How does a small protein hold on to a surface that is both greasy and charged? The site in question, on a glycosyl transferase from Akkermansiaceae, was a largely helical stretch of tryptophans, leucines and valine, interspersed with lysines and arginines and flanked by loops. A binder had to cover the nonpolar side chains while accommodating the charges and polar groups among them. Every structure and binding effect described here was computed, not measured.

The target sequence: MVIRKLHYCWFGGTVPEAVSRNVQKWRECNPDFEVIEWNEGNSHVSTSSFGKRALKQKKWCFASDIARLQALVEEGGFYLDTDVELYRPLHELKVDDKRLVLGYMYDCALGTAFLYAPPQHPVLKALLALYEEVRPDCFPVNNTVFTDYFINEVPGFLLNGKAWRNDLVEVYPKEFFEQPALIRSRGFCFHHCCGSWMPERQDFFRMSPEASHWLRWLKRKVNTALSLRKNEFYPYYRAALRGVSLKKECMWRKDG

The starting binder, of 64 residues: SESEERMEVLLAAASEPIEKQKKKNPDFFKDEEEFEKRLDELSREFDLDESEVERARKLLEKYR

Modelled complex:
Amino acid sequence: MVIRKLHYCWFGGTVPEAVSRNVQKWRECNPDFEVIEWNEGNSHVSTSSFGKRALKQKKWCFASDIARLQALVEEGGFYLDTDVELYRPLHELKVDDKRLVLGYMYDCALGTAFLYAPPQHPVLKALLALYEEVRPDCFPVNNTVFTDYFINEVPGFLLNGKAWRNDLVEVYPKEFFEQPALIRSRGFCFHHCCGSWMPERQDFFRMSPEASHWLRWLKRKVNTALSLRKNEFYPYYRAALRGVSLKKECMWRKDG
Amino acid sequence: SESEERMEVLLAAASEPIEKQKKKNPDFFKDEEEFEKRLDELSREFDLDESEVERARKLLEKYR
Repeated sequence: MVIRKLHYCWFGGTVPEAVSRNVQKWRECNPDFEVIEWNEGNSHVSTSSFGKRALKQKKWCFASDIARLQALVEEGGFYLDTDVELYRPLHELKVDDKRLVLGYMYDCALGTAFLYAPPQHPVLKALLALYEEVRPDCFPVNNTVFTDYFINEVPGFLLNGKAWRNDLVEVYPKEFFEQPALIRSRGFCFHHCCGSWMPERQDFFRMSPEASHWLRWLKRKVNTALSLRKNEFYPYYRAALRGVSLKKECMWRKDG
Repeated sequence: SESEERMEVLLAAASEPIEKQKKKNPDFFKDEEEFEKRLDELSREFDLDESEVERARKLLEKYR
């Protein structure tokens, strides 16, 4: 049975109108869900040393990295970044009472804009604990923390961009939650990056209006492959394609 | 070069989209007029120069 809670985070002031409109679309798509905003007034981010540093330095995205984990550990359900466009009802996702569900952002990095988990999920609890081991001068992005954890600690996981599951996690390909699906019924949502920050993502979405489906798919594959070669996890991805899981030294960690 | 890297990636990535398109329509690349149209579309989407177009032509010929 799906936990019908949908969490999002907003720190650092009034929720912008564009975000409120997007959240309203989530409510309309999921009328039987409890939609919960986490902010300075109701979150427990200050109980984390990483979270406390993020709040003190007004690094709102890093505060949200803690808040999303705390919300899912305490309550379970879904988490969405506020710039996620949702186009299928969340109850259509087949979930169970054991698995964390997420997708790839690129073929070589896990996405965190969409998460589903039952409460008290051991992987999410381990990730929260791992954030307490981050060096005091570091703010690693959560995609790096998740991807490092999966490579090093999740048994049987190969960072190869492909659908995979074990008894604790289920990982979907990048077009399910993070990138737009070419066939809309295959995915659930995608993550709107503000395009100026990720130029290759902007190029990924640009297509001539006349372009046929096979060309749209080909251009997506080419642009993804070129971006992939520049990613810090590319050597681990290359090894995973050969069935090899390399351990990664986490330079952001205290005991590295 | 970046142009050569892009071309190598394009050629390596092409088989799956082409094969899926052929499954939908086995004749998609078969007719001479349609073949040239598909090659022209590919050339425009990737801004291919003349030598790159000929490499793309050789690729598509495998699927006619």

The binder met the target with two helices and the loop between them. Its first helix ran along the target's W214, W217, L218, K221, V222 and L226, and its loop residues F28 and F29 rested against W214. From its second helix, L42 met the target's L215, F46 lay across L218, K219 and V222, and E45 formed a hydrogen bond with S208 and a salt bridge with K219. Throughout, positions up to 64 belong to the binder and higher numbers to the target. Each trial was compared with the parent sequence, meaning the best design up to that point.

With E to V applied at position 41, predicted binding was reduced. The glutamate, on the second helix, had only grazed the target's S212, W214 and L215, and the valine variant could not be placed on the target reliably. Valine's branched side chain is a poor fit for helices, which may have mattered, but such faint contacts explained little. The parent sequence stayed.

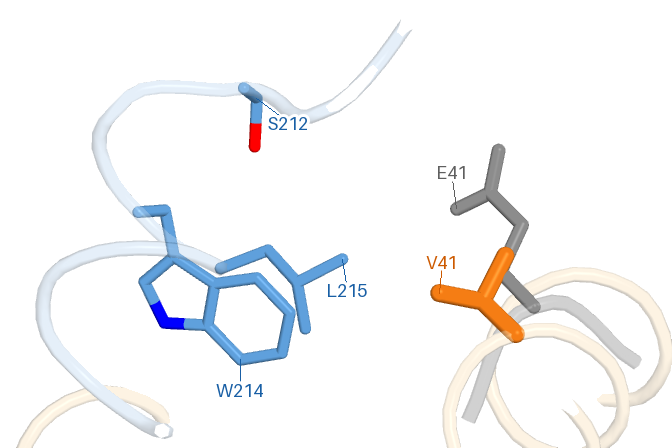
E41V beside the target's S212, W214 and L215, with the old side chain in gray, the new one in orange and target residues in blue. Only one of the repeated predictions is pictured each time, with dashes for its possible hydrogen bonds; only those that persist from model to model count as bonds in the text.

Given E to R at position 5 and L to R at position 42, modelled binding dropped sharply, and no dependable complex emerged. E5, early in the first helix, had touched the target's L226 and paired with R229, while L42 had covered L215. One arginine presumably turned attraction into repulsion and the other put charge on a nonpolar patch, though their shares of the loss could not be separated. Both were discarded.

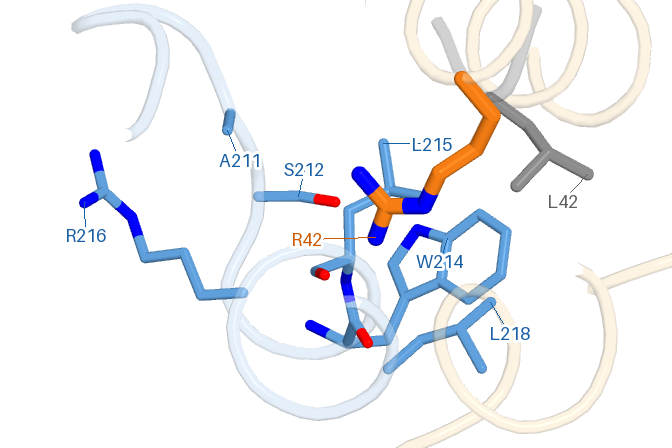
L42R near the target's W214, L215, R216 and L218, with the variant laid onto the earlier design's pose.

Changing K to M at position 24 was neutral for predicted binding. The lysine, on the first helix, had no lasting partner, whereas methionine reached the target's loop residues L182 and I183. That extra nonpolar contact brought no clear gain, and the substitution was not kept.

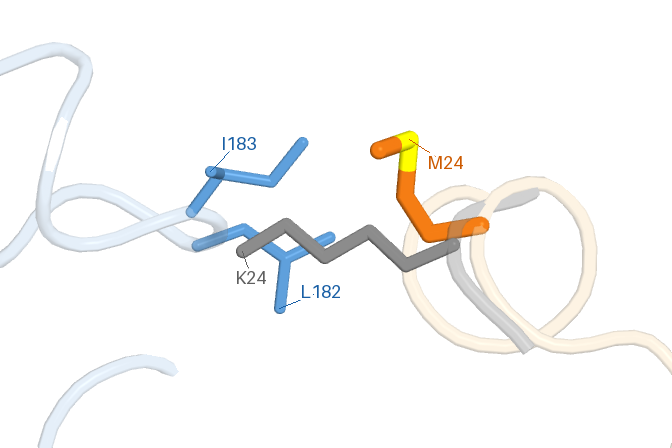
K24M with the target's L182 and I183, the old binder laid onto the new pose.

Computed affinity after R to E at position 38 stood above that of the parent sequence. The arginine, on the second helix, had merely brushed the target's W214. Glutamate made hydrogen bonds to both S212 and W214, where the target's loop runs into its helix. Elsewhere, the binder's P17 and L60 gained contact with W214, and E41 with L215. A carboxylate accepts hydrogen bonds, which probably suited this spot better than arginine's donors did. E38 was carried forward.

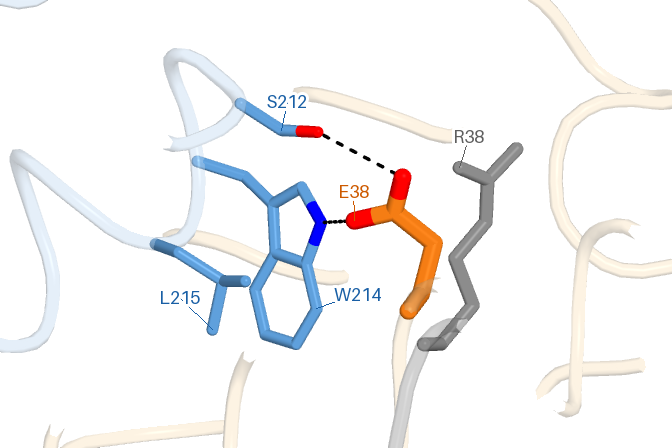
R38E with the target's S212, W214 and L215.

The predicted effect of V to T at position 9, judged against the parent sequence, was a large reduction. Valine, on the first helix, had sat against the target's V222 and L226, and the threonine variant had no trustworthy bound arrangement. Threonine has valine's shape but trades a methyl for a hydroxyl, and this particular parent may have had too little grip elsewhere to absorb that change. Valine remained.

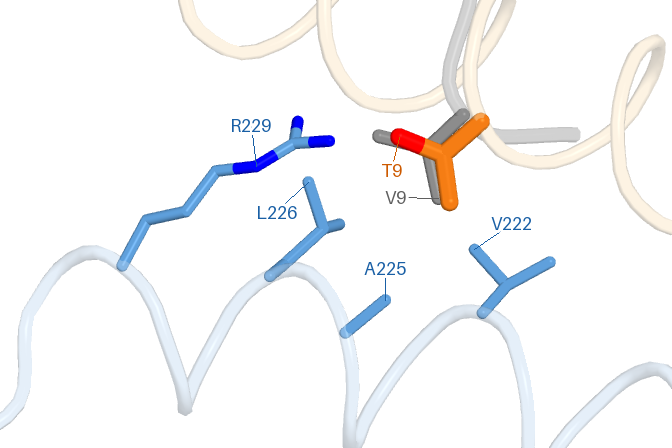
V9T among the target's V222, A225, L226 and R229.

With A to I applied at position 14 and F to L at position 28, predicted binding was greatly reduced. A14, on the first helix, had fitted against the target's L218, and F28 against W214. The variant could not be docked with any certainty. Isoleucine may have crowded a tight spot, or leucine may have been a poor stand-in for an aromatic ring. Neither was retained.

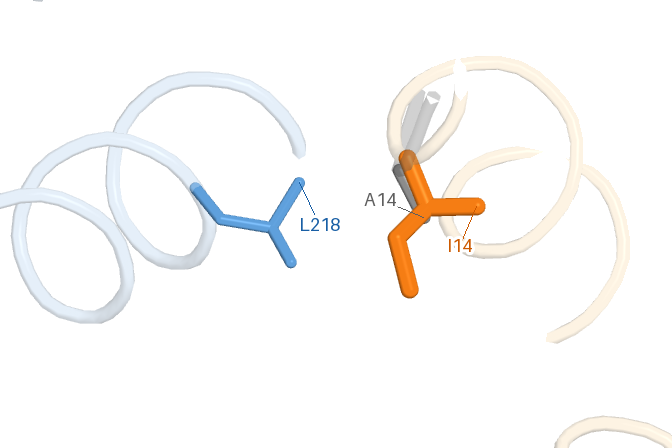
A14I facing the target's L218.

Given P to G at position 17 and E to M at position 41, modelled binding rose sharply. Proline, within the first helix, had contacted the target's W214, W217, L218 and K221, while glycine only skimmed L182 and W217. Methionine kept the glutamate's contacts with A211 and L215 and added E210. The binder's Q21 also reached L182, although E5 lost its salt bridge to R229, and E16 and K20 left W217.

Removing proline may have let the helix settle differently, and a long, flexible, nonpolar side chain may have served position 41 better than either glutamate or the short, branched valine. Neither substitution was tested alone, and both joined the parent sequence.

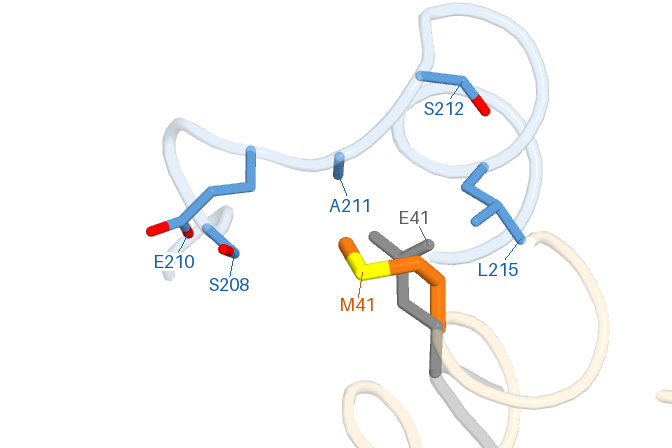
E41M with the target's S208, E210, A211, S212 and L215.

Changing A to F at position 13 helped predicted binding. Alanine, on the first helix, had touched only the target's K221, but the ring spanned K221, V222 and A225. A lysine's hydrocarbon stem can be part of a nonpolar surface, and covering this one more fully apparently outweighed the loss of the binder's E16 salt bridge to K221 and its F29 contact with W214. F13 was kept.

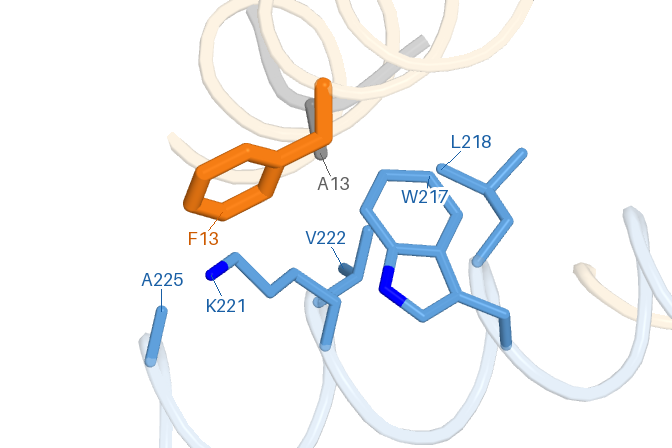
A13F with the target's W217, L218, K221, V222 and A225.

Computed affinity after L to F at position 10 and F to L at position 46 stood far below that of the parent sequence. Both residues, one on each helix, had touched the target's L218 and V222. F10 held only L218, and L46 lost both while scarcely reaching K219. The binder's V9 also left L226, and M41 left E210. The pair preserved the binder's composition, so the placement of ring and branched chain seemed to be what mattered. The swap was dropped.

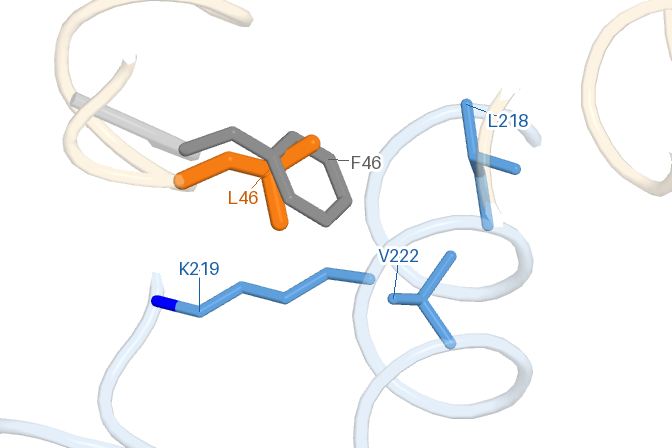
F46L with the target's L218, K219 and V222.

The predicted effect of F to L at position 13 was a reduction. Leucine still met the target's K221 and V222 but fell short of A225. Since alanine had also done worse here, the reach of the ring was the likely advantage, and phenylalanine stayed.

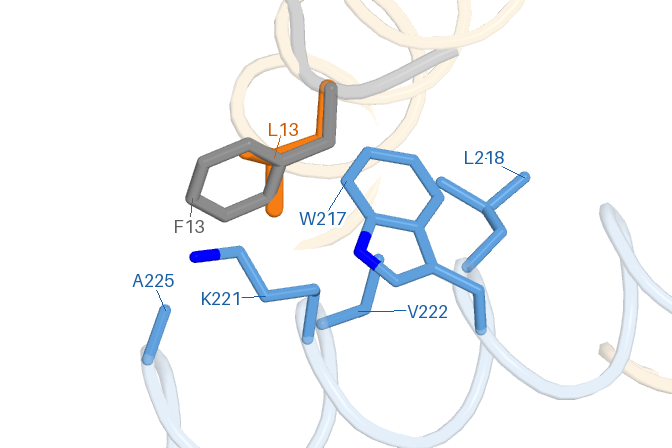
F13L with the target's W217, L218, K221, V222 and A225.

With K to E applied at position 20 and K to L at position 24, predicted binding was enhanced. Both positions lay late in the first helix. Glutamate kept the lysine's contact with the target's L182 and added a salt bridge to R186, while leucine settled against I183, which K24 had only grazed. The binder's F29 regained W214. Removing two positive charges near an arginine and a nonpolar loop plausibly helped, though the gain belonged to the pair. Both were carried forward.

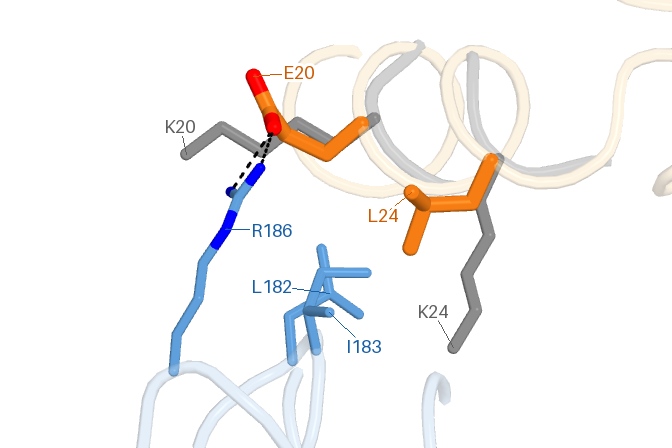
K20E and K24L with the target's L182, I183 and R186.

Given L to I at position 10 and E to V at position 20, modelled binding stayed level. Isoleucine held the target's V222 but lost L218. Valine gave up the R186 salt bridge and touched I183 as well as L182. Elsewhere, the binder's E16 reached W217 and Q21 reached W214, while E5 left L226. The gains and losses may have balanced, and the parent sequence was unchanged.

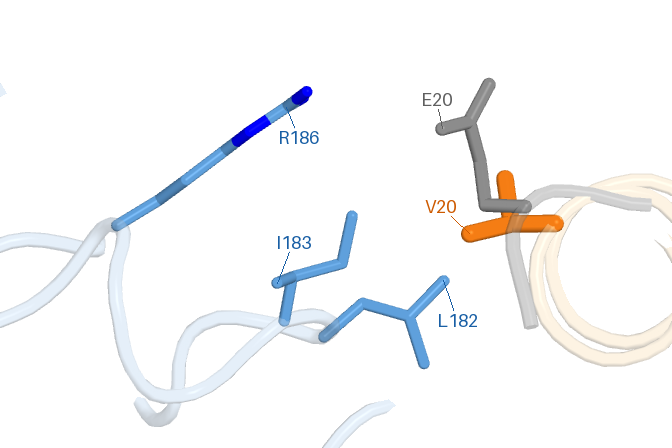
E20V with the target's L182, I183 and R186.

Changing V to T at position 9, now in a different parent sequence, was neutral for predicted binding. Threonine kept both of valine's partners, the target's V222 and L226, and the binder's A14 picked up W214. The same substitution had earlier been very costly, so the changes accumulated since then had perhaps made the interface more forgiving. Valine was retained.

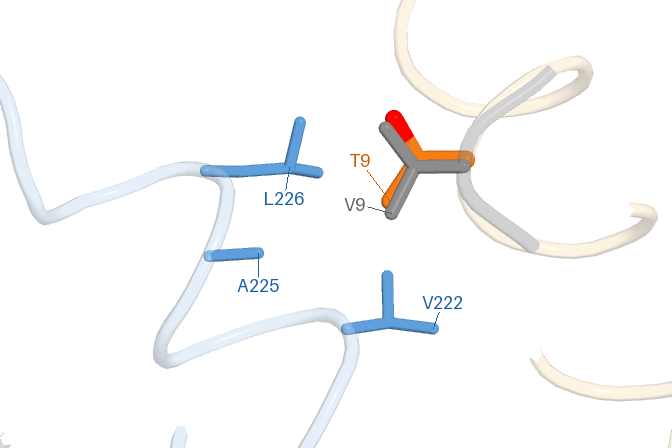
V9T with the target's V222, A225 and L226.

Computed affinity after E to A at position 2 and L to I at position 10 stood level with that of the parent sequence. Position 2, at the start of the first helix, had no consistent partner in either form. Isoleucine again held the target's V222 without L218, while the binder's A14 gained W214 and E5 lost L226. These shifts apparently mattered little, and neither substitution was adopted.

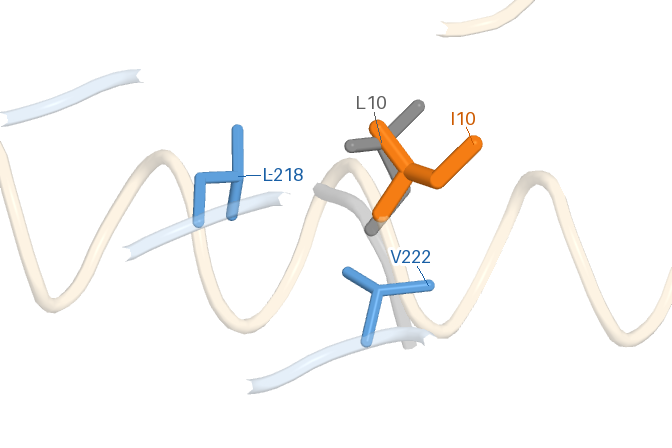
L10I with the target's L218 and V222.

The predicted effect of F to I at position 28 and F to V at position 46 was a large reduction. Isoleucine lost the hold on the target's W214, and valine kept K219 but reached neither L218 nor V222. The binder's L10, Q21 and L24 also lost partners, and new contacts by E16, E20 and Q21 did not compensate. Smaller side chains probably left nonpolar surface uncovered, though neither ring's contribution was isolated. Both phenylalanines stayed.

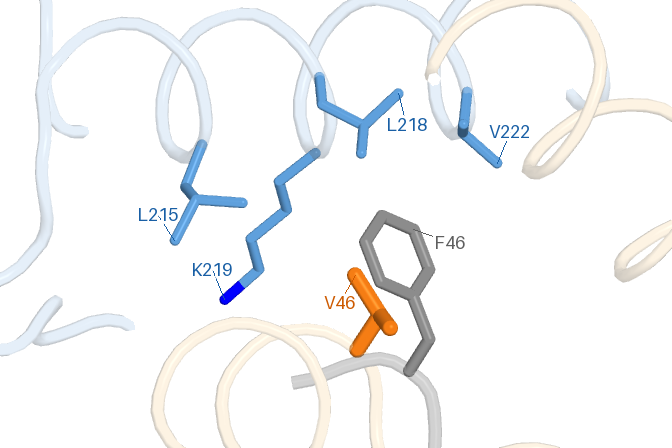
F46V with the target's L215, L218, K219 and V222.

With L to I applied alone at position 10, predicted binding was maintained. Once more the side chain kept the target's V222 and let go of L218, and the binder's A14 gained W214. Either isomer seemed adequate, perhaps because A14 and F46 still covered L218. Leucine remained.

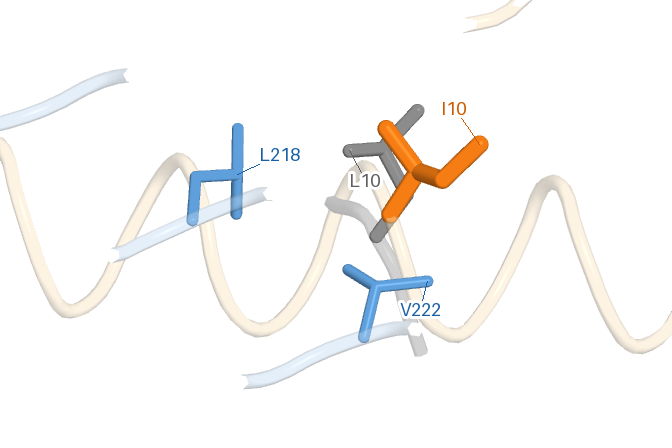
L10I with the target's L218 and V222.

Given E to V alone at position 20, modelled binding stayed level. Valine kept the target's L182 and traded the R186 salt bridge for contact with I183, while the binder's Q21 moved from L182 to W214. The salt bridge was therefore replaceable, which suggested that being rid of lysine, or having L24, counted for more in the earlier gain. Glutamate stayed.

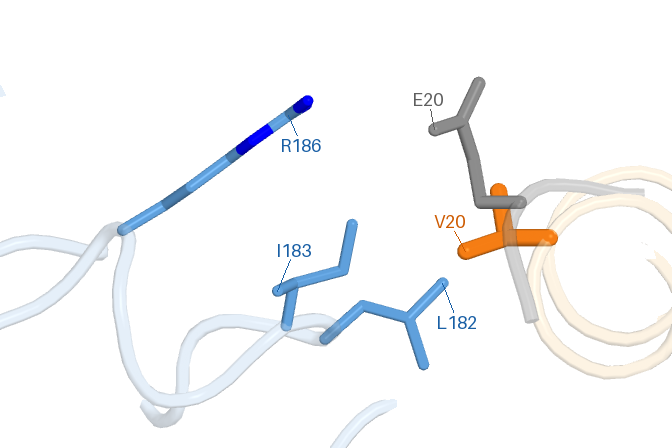
E20V with the target's L182, I183 and R186.

Changing I to L at position 18 was neutral for predicted binding. Both side chains, on the first helix, leaned against the target's W214. The binder's Q21 and E38 gained nonpolar contact with that tryptophan, while Q21 left L182 and L10 lost L218 and V222. The position appeared to accept either shape, and isoleucine was kept.

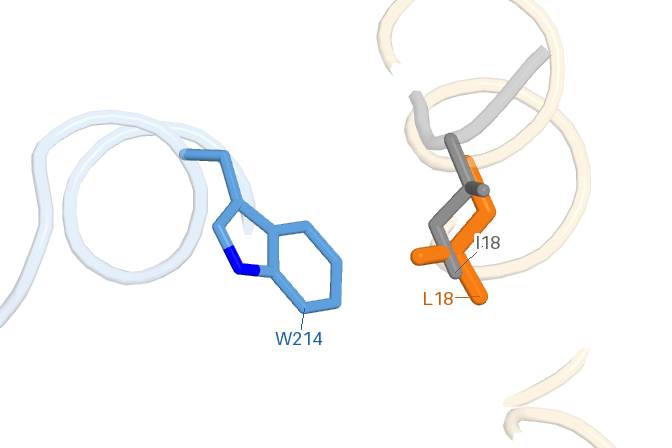
I18L against the target's W214.

The best design overall was the one that took up E20 and L24, and it also carried F13, G17, E38 and M41. It was predicted to bind far better than the start, with a confidently modelled interface.

Its sequence: SESEERMEVLLAFASEGIEEQKKLNPDFFKDEEEFEKELDMLSREFDLDESEVERARKLLEKYR

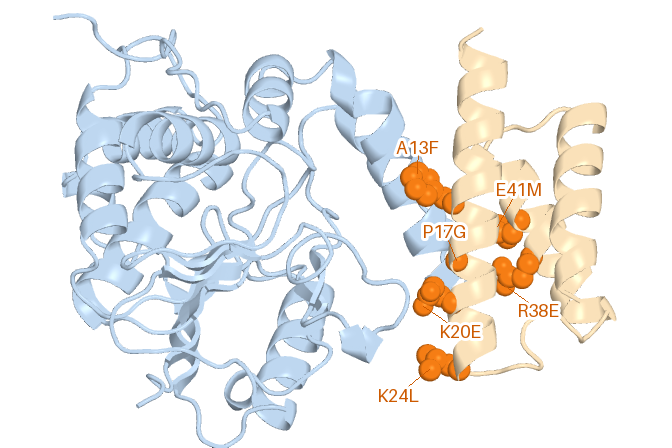
The whole final complex, with the target in pale blue, the binder in pale orange and the side chains that differ from the start as orange spheres.

For this target, the predictions favored broad nonpolar coverage of the helix, with acidic side chains at its edges. The clearest single gains came from phenylalanine at binder position 13, spanning the target's K221, V222 and A225, and glutamate at 38, hydrogen bonding to S212 and W214. Glycine at 17 with methionine at 41 was strongly favored as a pair, and glutamate at 20 with leucine at 24 beat two lysines beside the target's L182, I183 and R186. The binder's F28 on W214, L42 on L215 and F46 across L218, K219 and V222 looked worth preserving, although each was only changed alongside another residue. Its E45 paired with S208 and K219 but was never varied.

The predictions left room for leucine or isoleucine at 10 and 18, and for valine at 20, while threonine at 9 was tolerated only in the stronger parent. They argued against shrinking the aromatic side chains and against valine at 41. On the evidence of paired substitutions, they also discouraged arginine at 5 and 42 and added bulk at 10 and 14.